# A minibinder on a response regulator: reading the interface

The starting design is a 71-residue minibinder that lays its first helix, third helix and C-terminal loop against an alphaproteobacterial response regulator, a protein with a CheY-like receiver domain and a winged-helix DNA-binding domain. All structures and binding changes here are computed predictions, not observations.

Target: MNNLVIYKSSSLYDILKEISSDFNFKIEFIDEENKLNVKLKTLKNYLILSNKKYLDINDLIVLYDLPMNIFKLVEKINTEFLKLQYSKQSKIRLNDYIVDLNSREISSKTNKVKLTEKEIDTIMYLLNANKPVAIDELQKKIWNYQNEIESHTVETHIYRLRKKFLDIFNDNKFIISEKNGYKIE

Starting binder: MSFSFSFSSKYKKRIERLLSAFKKFEKKSGLSGNKESQFQIKKMEKAVKNPGKKSFKEVLNYIWIYIPLDD

Computed backbone of the complex, before any changes:
């Protein structure tokens, strides 16, 4: 869920609140830096709308492009949330690895390797599942179920992916085989 | 059409809240007496006297947010 945090300007918050029922994001008002810092720790996705004189922190996204019509401001906020979502989806930290979804690469401190689209999709599915995933579920989700003609294709794919991690990263525990399927921890 | 069942007293209260919020914004931004801000306030005051879905949308088209953002 996307959260717009309005810092210090209660009047801007009140204006936006009157049209907020149509927003794809929640709005919050915060007037103290300590409360801001505590609140930001609870939020997965946020943007901060503030004057730089109150809050000049390089690691926060500040939406600041005024004057503008209120509808154009909302449109800008929506665009900035889309940019934030895209940036977060391009690189993912996975244990000691970094996965780059745009380049389809996975890297450690010392090595990196190009991955196929199917390999990336498999890794992402297993990571998000947080539980063992059965072969038939992987076949349905990664191979669109209608390509189920050869279920041994999934087993061969997983074997090759596990071998790739063993050969390149010396990691034989990247994908764990269990009674009920495969998982990434 | 479902939108044709607008209740004008509902929109009057919404326009009044926008007017109050914008006056507070103008005062805290140091824009009191600014011709553009006074024009926007006049538009909102007219809409309060003739409230509805159309006048609410027209008010929103005239709201411009100025720098700086402050309280």

Binder helix 1 follows the target helix carrying Ser11, Asp14, Ile15 and Glu18. From helix 3, binder Leu60 rests on target Ile19 and Phe71. The binder's loop then runs alongside target Leu66 to Ile70, pairing backbone to backbone. Each mutant is compared with the incumbent, the best design so far.

## The loop and its backbone pairing

Asn61Glu/Trp64Tyr/Ile67Glu changes the end of helix 3 and the loop. Binder Asn61 hydrogen-bonds through its backbone to target Asn69, Trp64 lies on target Met68 and Asn69, and Ile67 on target Leu66. The mutant is predicted to gain affinity and becomes the incumbent. Glu61 keeps the backbone bond, Tyr64 adds target Pro67 and Gln146, and Glu67 hydrogen-bonds to target Asn51 while staying on Leu66. Polar groups may suit this edge of the site, though no change can be credited individually.

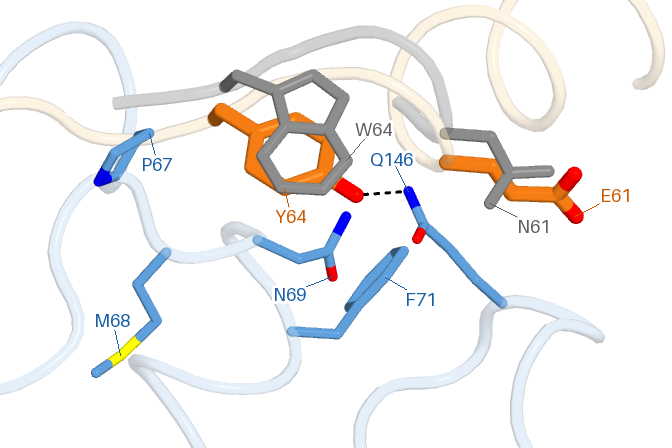
Trp64Tyr and Asn61Glu near target Pro67, Met68, Asn69, Phe71 and Gln146, with old side chains gray, new ones orange and target residues blue. Dashes in these pictures mark polar contacts in a single prediction; a bond that most other predictions lack is treated as absent in the text.

In Ile63Trp/Tyr66Met, binder Ile63 starts out against target Ile70, with backbone bonds to it and Asn69, and binder Tyr66 covers target Pro67. The pair renders the binder far less potent in the prediction, and no reliable pose emerges. An indole may be too bulky beside the paired backbones, or the loop may miss its ring against the proline.

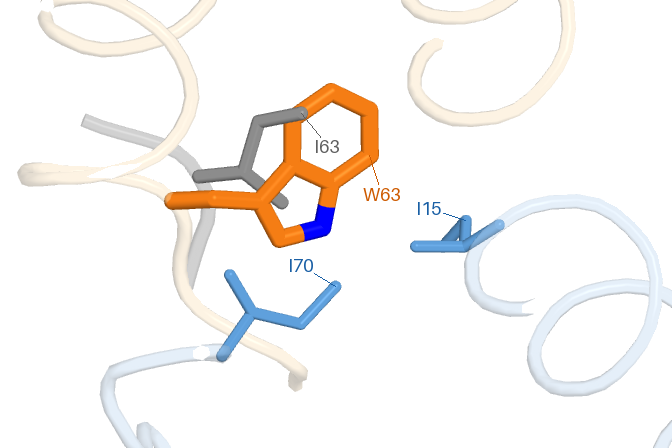
Ile63Trp with target Ile15 and Ile70.

## The acidic side of the target helix

Arg14Ile/Glu61Asp/Tyr66Phe replaces binder Arg14, which forms a salt bridge with target Glu18 and hydrogen-bonds to its backbone, along with Glu61 (on target Asn69) and Tyr66 (on target Pro67). In silico, affinity declines sharply from the incumbent's, and the binder cannot be placed with confidence. The other two changes are conservative, so the lost charge at 14 is the natural suspect, although this mutant cannot isolate it.

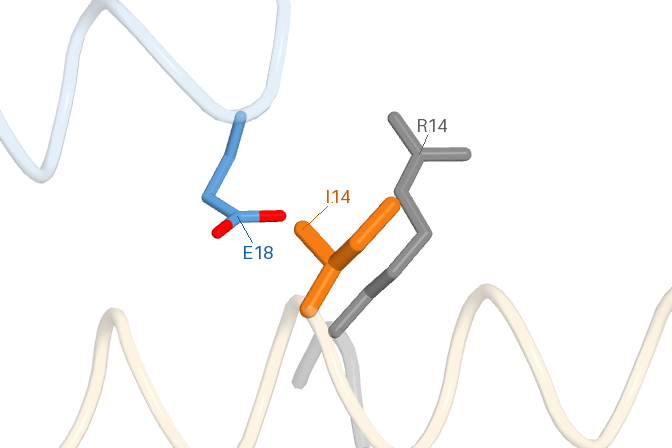
Arg14Ile and target Glu18, with the mutant laid onto the earlier design's pose.

Arg17Glu changes another binder arginine that lies against target Glu18 and pairs with its charge. In the model, this seems to strongly disfavor complex formation, leaving no dependable pose. A carboxylate now stands where a positive partner was, so lost attraction and added repulsion probably both count.

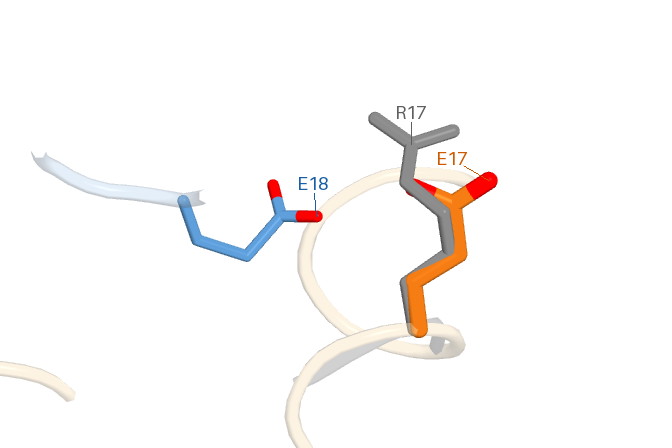
Arg17Glu beside target Glu18, with the mutant laid onto the earlier design's pose.

## The tail and the hydrophobic patch

Glu67Thr/Pro68Val/Asp71Leu alters the tail. Binder Glu67 contacts target Asn51 and Leu66, Pro68 grazes target Ser9, Leu12, Ser50 and Asn51, and Asp71 just brushes target Lys8. The predicted binding outlook is negative. Val68 settles against target Leu12, Ser50, Asn51 and Leu63, but Thr67 loses the hydrogen bond and Leu71 finds no lasting partner. Binder Arg14 also loses its salt bridge to target Glu18, which the extra packing may not repay.

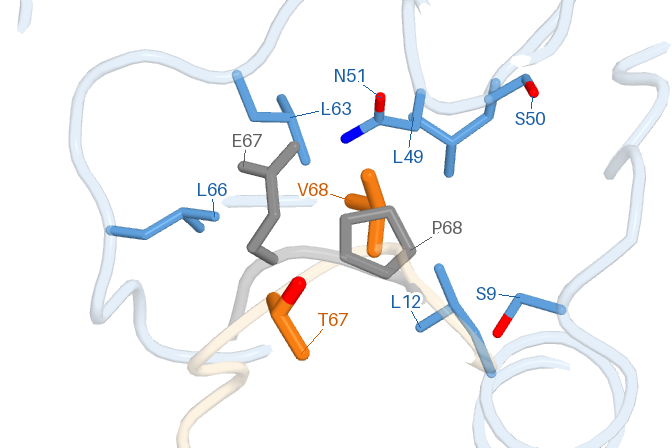
Pro68Val and Glu67Thr among target Leu12, Ser50, Asn51, Leu63 and Leu66.

Next is Ile65Val/Asp70Tyr/Asp71Asn. Binder Ile65 sits on target Leu12 and Leu73 and pairs its backbone with target Met68, while both aspartates lie near target Lys8. In the modelled complex, the mutant binds less favorably than the incumbent. Tyr70 makes extensive contact around target Leu49 to Asn51, Leu63 and Leu66, and Asn71 bonds to target Asn51 and Tyr54. However, the pose shifts, Val65 no longer reaches Leu73, and binder Arg14 leaves target Glu18 for Ser21 and Asp22. The tail's gains seem to come at the expense of the original fit.

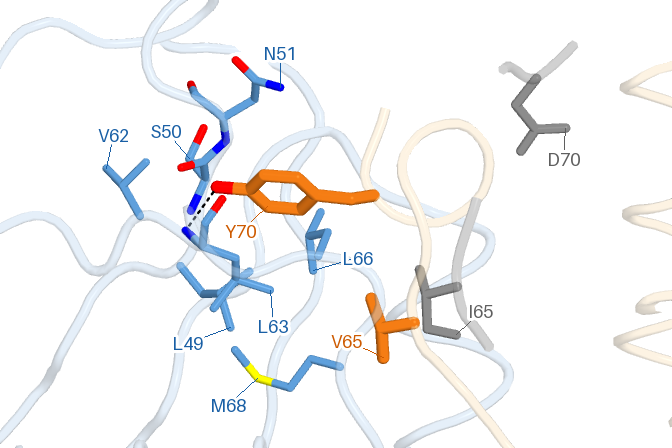
Asp70Tyr and Ile65Val near target Leu49, Ser50, Asn51, Leu63, Leu66 and Met68, with the old binder laid onto the new pose.

Ile65Leu changes only that isoleucine, the one between target Leu12 and Leu73. This mutant is expected to lose much of its affinity, and it yields no trustworthy pose. Leucine has the same size and similar hydrophobicity, so shape is the likely issue. Isoleucine branches next to the backbone, which favors an extended chain and may fit this patch more closely.

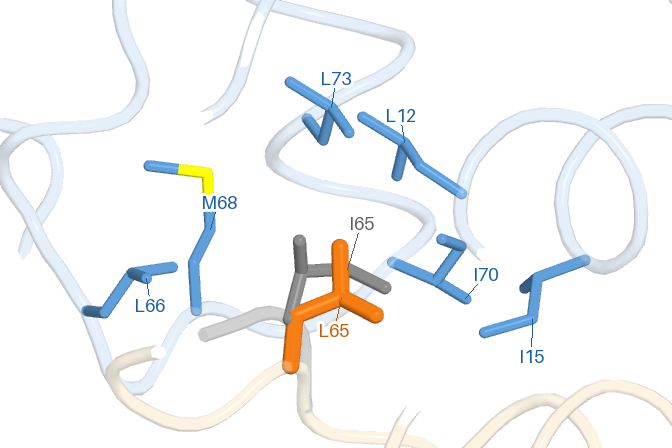
Ile65Leu among target Leu12, Ile15, Leu66, Met68, Ile70 and Leu73.

## The flanks of the site

Lys24Arg/Glu67Arg changes binder Lys24, which hydrogen-bonds to target Ser10 and lies on Ser11, and binder Glu67, with its contacts to target Asn51 and Leu66. The pair renders the binder more potent in the prediction, and this mutant takes over as incumbent. Arg24 stays on Ser11 and forms a salt bridge with target Asp14. Arg67 keeps a hydrogen bond to Asn51, and binder Pro68 adds one through its backbone. Either change could be responsible, but since both glutamate and arginine engage Asn51, reach may matter more than charge at 67.

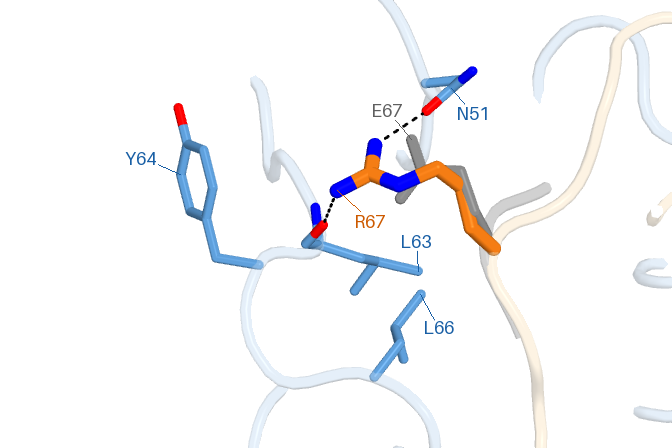
Glu67Arg near target Asn51, Leu63, Tyr64 and Leu66.

Lys10Asp/Lys57Leu/Ile63Leu combines two binder lysines that have no steady partner with the isoleucine on target Ile70. Computed affinity declines relative to the incumbent. Asp10 and Leu57 also stay clear of the target, while Leu63 keeps the backbone bonds and adds target Ile15. Nearby, binder Phe22, Phe25 and Ile65 lose their respective contacts with target Ile15, Leu12 and Leu73. Leucine may unsettle its neighbors, though the loss of positive charge could also contribute.

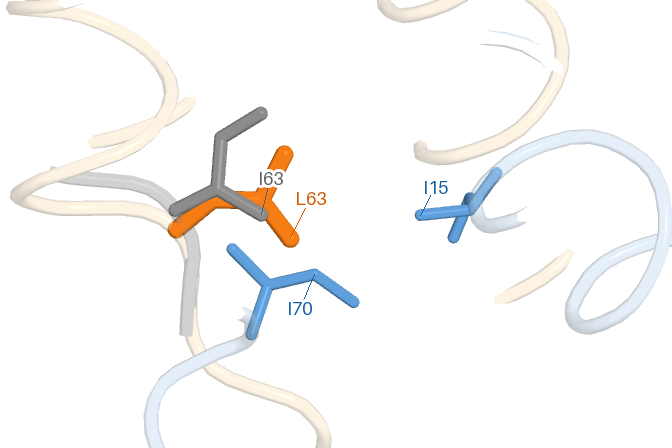
Ile63Leu with target Ile15 and Ile70.

## Along helix 1

Arg14Tyr/Phe22Ile/Phe25Gln replaces a binder arginine paired with target Glu18, plus Phe22 on target Ile15 and Phe25 across target Ser11, Leu12 and Ile15. This seems to heavily disfavor the modelled complex, and no convincing pose is found. A charge pair disappears while the hydrophobic face becomes smaller and more polar, and either could explain the result.

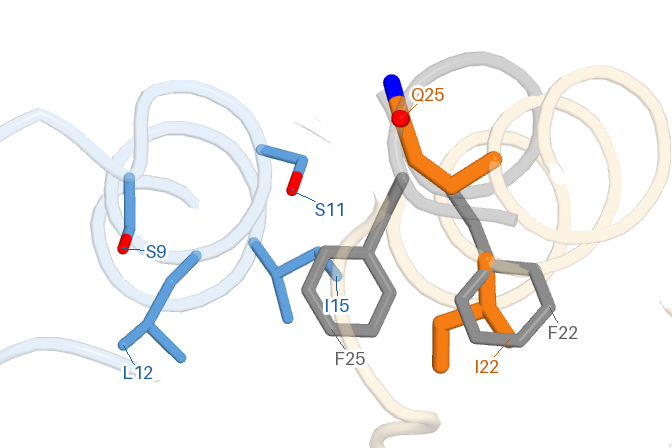
Phe25Gln and Phe22Ile near target Ser9, Ser11, Leu12 and Ile15.

Arg14Ile now appears alone, replacing the side chain that holds target Glu18 by both carboxylate and backbone. The predicted binding outlook is strongly negative. Ile14 makes no lasting contact and the pose shifts, with binder Leu18 sliding from target Ile15 to Ile19 and binder Ala21 leaving target Asp14. The arginine appears to hold the helices in register, and its loss could be enough to explain both triple mutants that removed it.

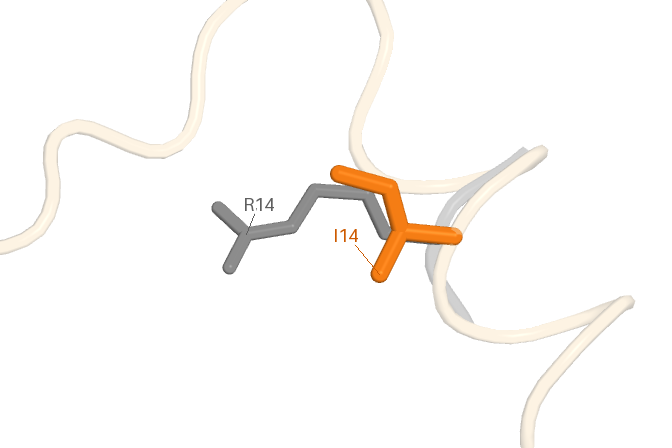
Arg14Ile, with the old binder laid onto the new pose and no target residue close enough to draw.

Ser6Thr adds a methyl group to a binder residue with no steady target contact. In the modelled complex, it binds less favorably than the incumbent. Thr6 also stays off the target, and the only new interaction is a distant hydrogen bond from binder Asp70 to target Asn51. The contacts do not explain this result.

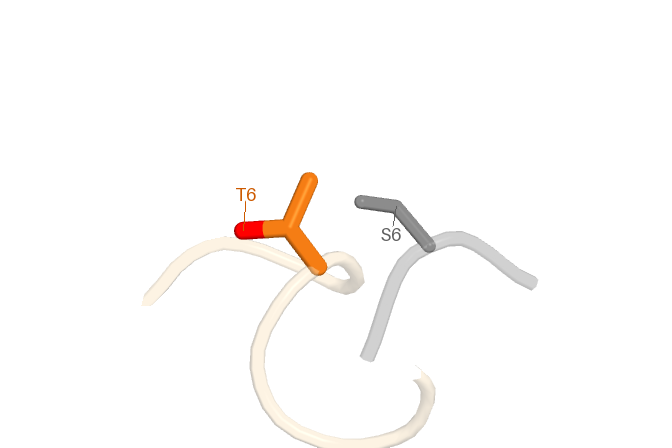
Ser6Thr, with no target residue close enough to draw.

Phe25Met replaces the binder ring spanning target Ser11, Leu12 and Ile15. The mutant is predicted to gain affinity and is the new incumbent. Met25 covers the same residues, and its neighbors adjust: binder Arg24 bonds to target Ser10, Phe22 leaves target Ile15, and Ile65 trades target Ile70 and Leu73 for Ile15 and Leu66. A flexible hydrophobic chain may fit this surface better than a rigid ring.

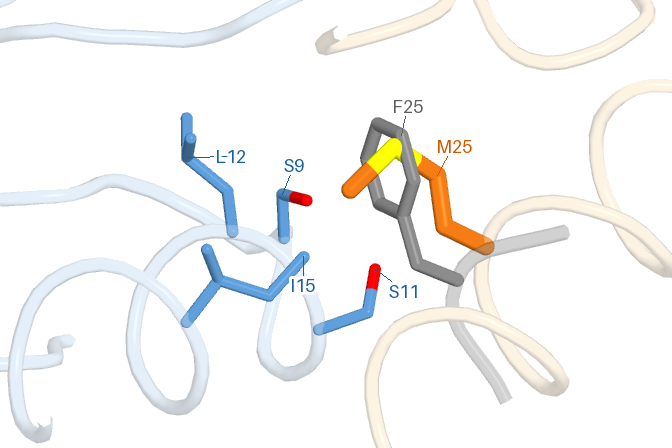
Phe25Met against target Ser9, Ser11, Leu12 and Ile15.

## Charge and packing across the interface

Arg17Trp/Ile65Gln/Pro68Ala changes binder Arg17 at target Glu18, Ile65 on target Leu12, Ile15 and Leu66, and Pro68 on target Asn51 and Lys52. It renders the binder much less potent by computation, with no credible pose. Losing a salt bridge and putting an amide into a hydrophobic patch are both plausible causes, and alanine may loosen the tail.

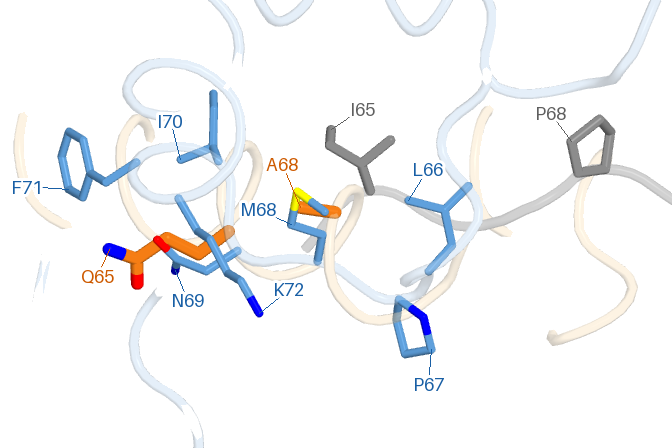
Ile65Gln and Pro68Ala beside target Leu66 to Lys72, with the mutant laid onto the earlier design's pose.

Arg17Gln puts a neutral polar residue in place of the binder arginine that lies along target Glu18 and bridges to it. In silico, affinity falls far below the incumbent's. Gln17 still touches Glu18, but the salt bridge is gone, and binder Arg24 lets go of target Ser10 and Ser11. Taken with Arg17Glu, this suggests that the position needs positive charge, and that merely avoiding repulsion is not enough.

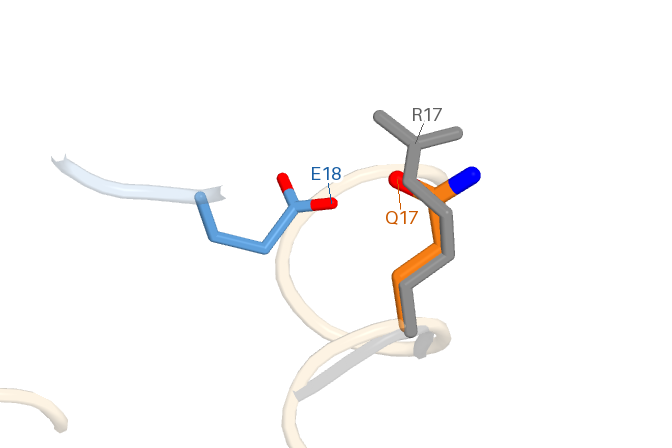
Arg17Gln beside target Glu18.

Phe5Trp/Lys28Glu/Ser37Ala changes three binder residues, two in helix 1 and one in helix 2, none in steady contact with the target. Relative to the incumbent, it seems to favor complex formation in the model, and it is carried forward. Glu28 hydrogen-bonds to target Ser11, binder Phe22 returns to target Ile15, and binder Ile65 regains target Leu73 while leaving Leu66. The new hydrogen bond is an appealing explanation, but Trp5 and Ala37, still off the target, could help by stabilizing the fold.

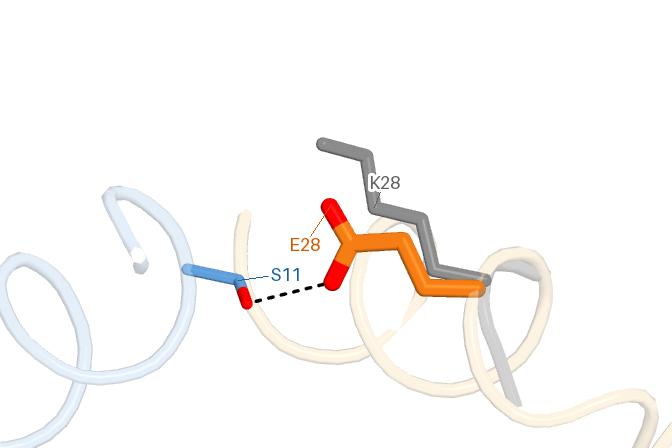
Lys28Glu beside target Ser11.

## What this target wants

That mutant is the best overall, with a confidently modelled interface and far better predicted binding than the start. It carries Phe5Trp/Lys24Arg/Phe25Met/Lys28Glu/Ser37Ala/Asn61Glu/Trp64Tyr/Ile67Arg.

Final binder: MSFSWSFSSKYKKRIERLLSAFKRMEKESGLSGNKEAQFQIKKMEKAVKNPGKKSFKEVLEYIYIYRPLDD

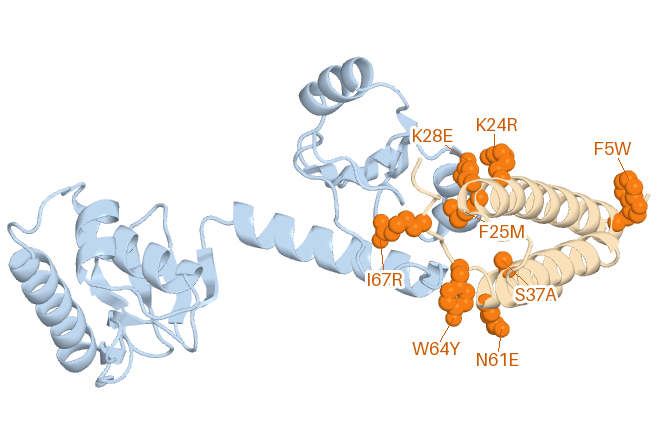
The whole final complex, with the target pale blue, the binder pale orange and side chains that differ from the start as orange spheres.

The predictions favor arginines at binder positions 14 and 17, both paired with target Glu18. Beside them, they favor a hydrophobic face of Leu18, Phe22, Met25 and Leu60 over target Leu12, Ile15, Ile19 and Phe71, with methionine preferred to phenylalanine at 25. The binder's loop does best with isoleucines at 63 and 65, its backbone paired with target Met68 to Ile70, and aromatic rings at 64 and 66 over target Pro67, although only 65 is tested alone.

At the edges, the favored designs carry long polar side chains: Arg24 toward target Asp14, Glu28 toward target Ser11, and Arg67 near target Leu63 and Leu66. Each arrives with other changes, so this advice is less certain.

The predictions argue against removing either positive charge at target Glu18, reshaping binder Ile65 even to leucine, or adding tail contacts that pull helix 1 away from its salt bridges.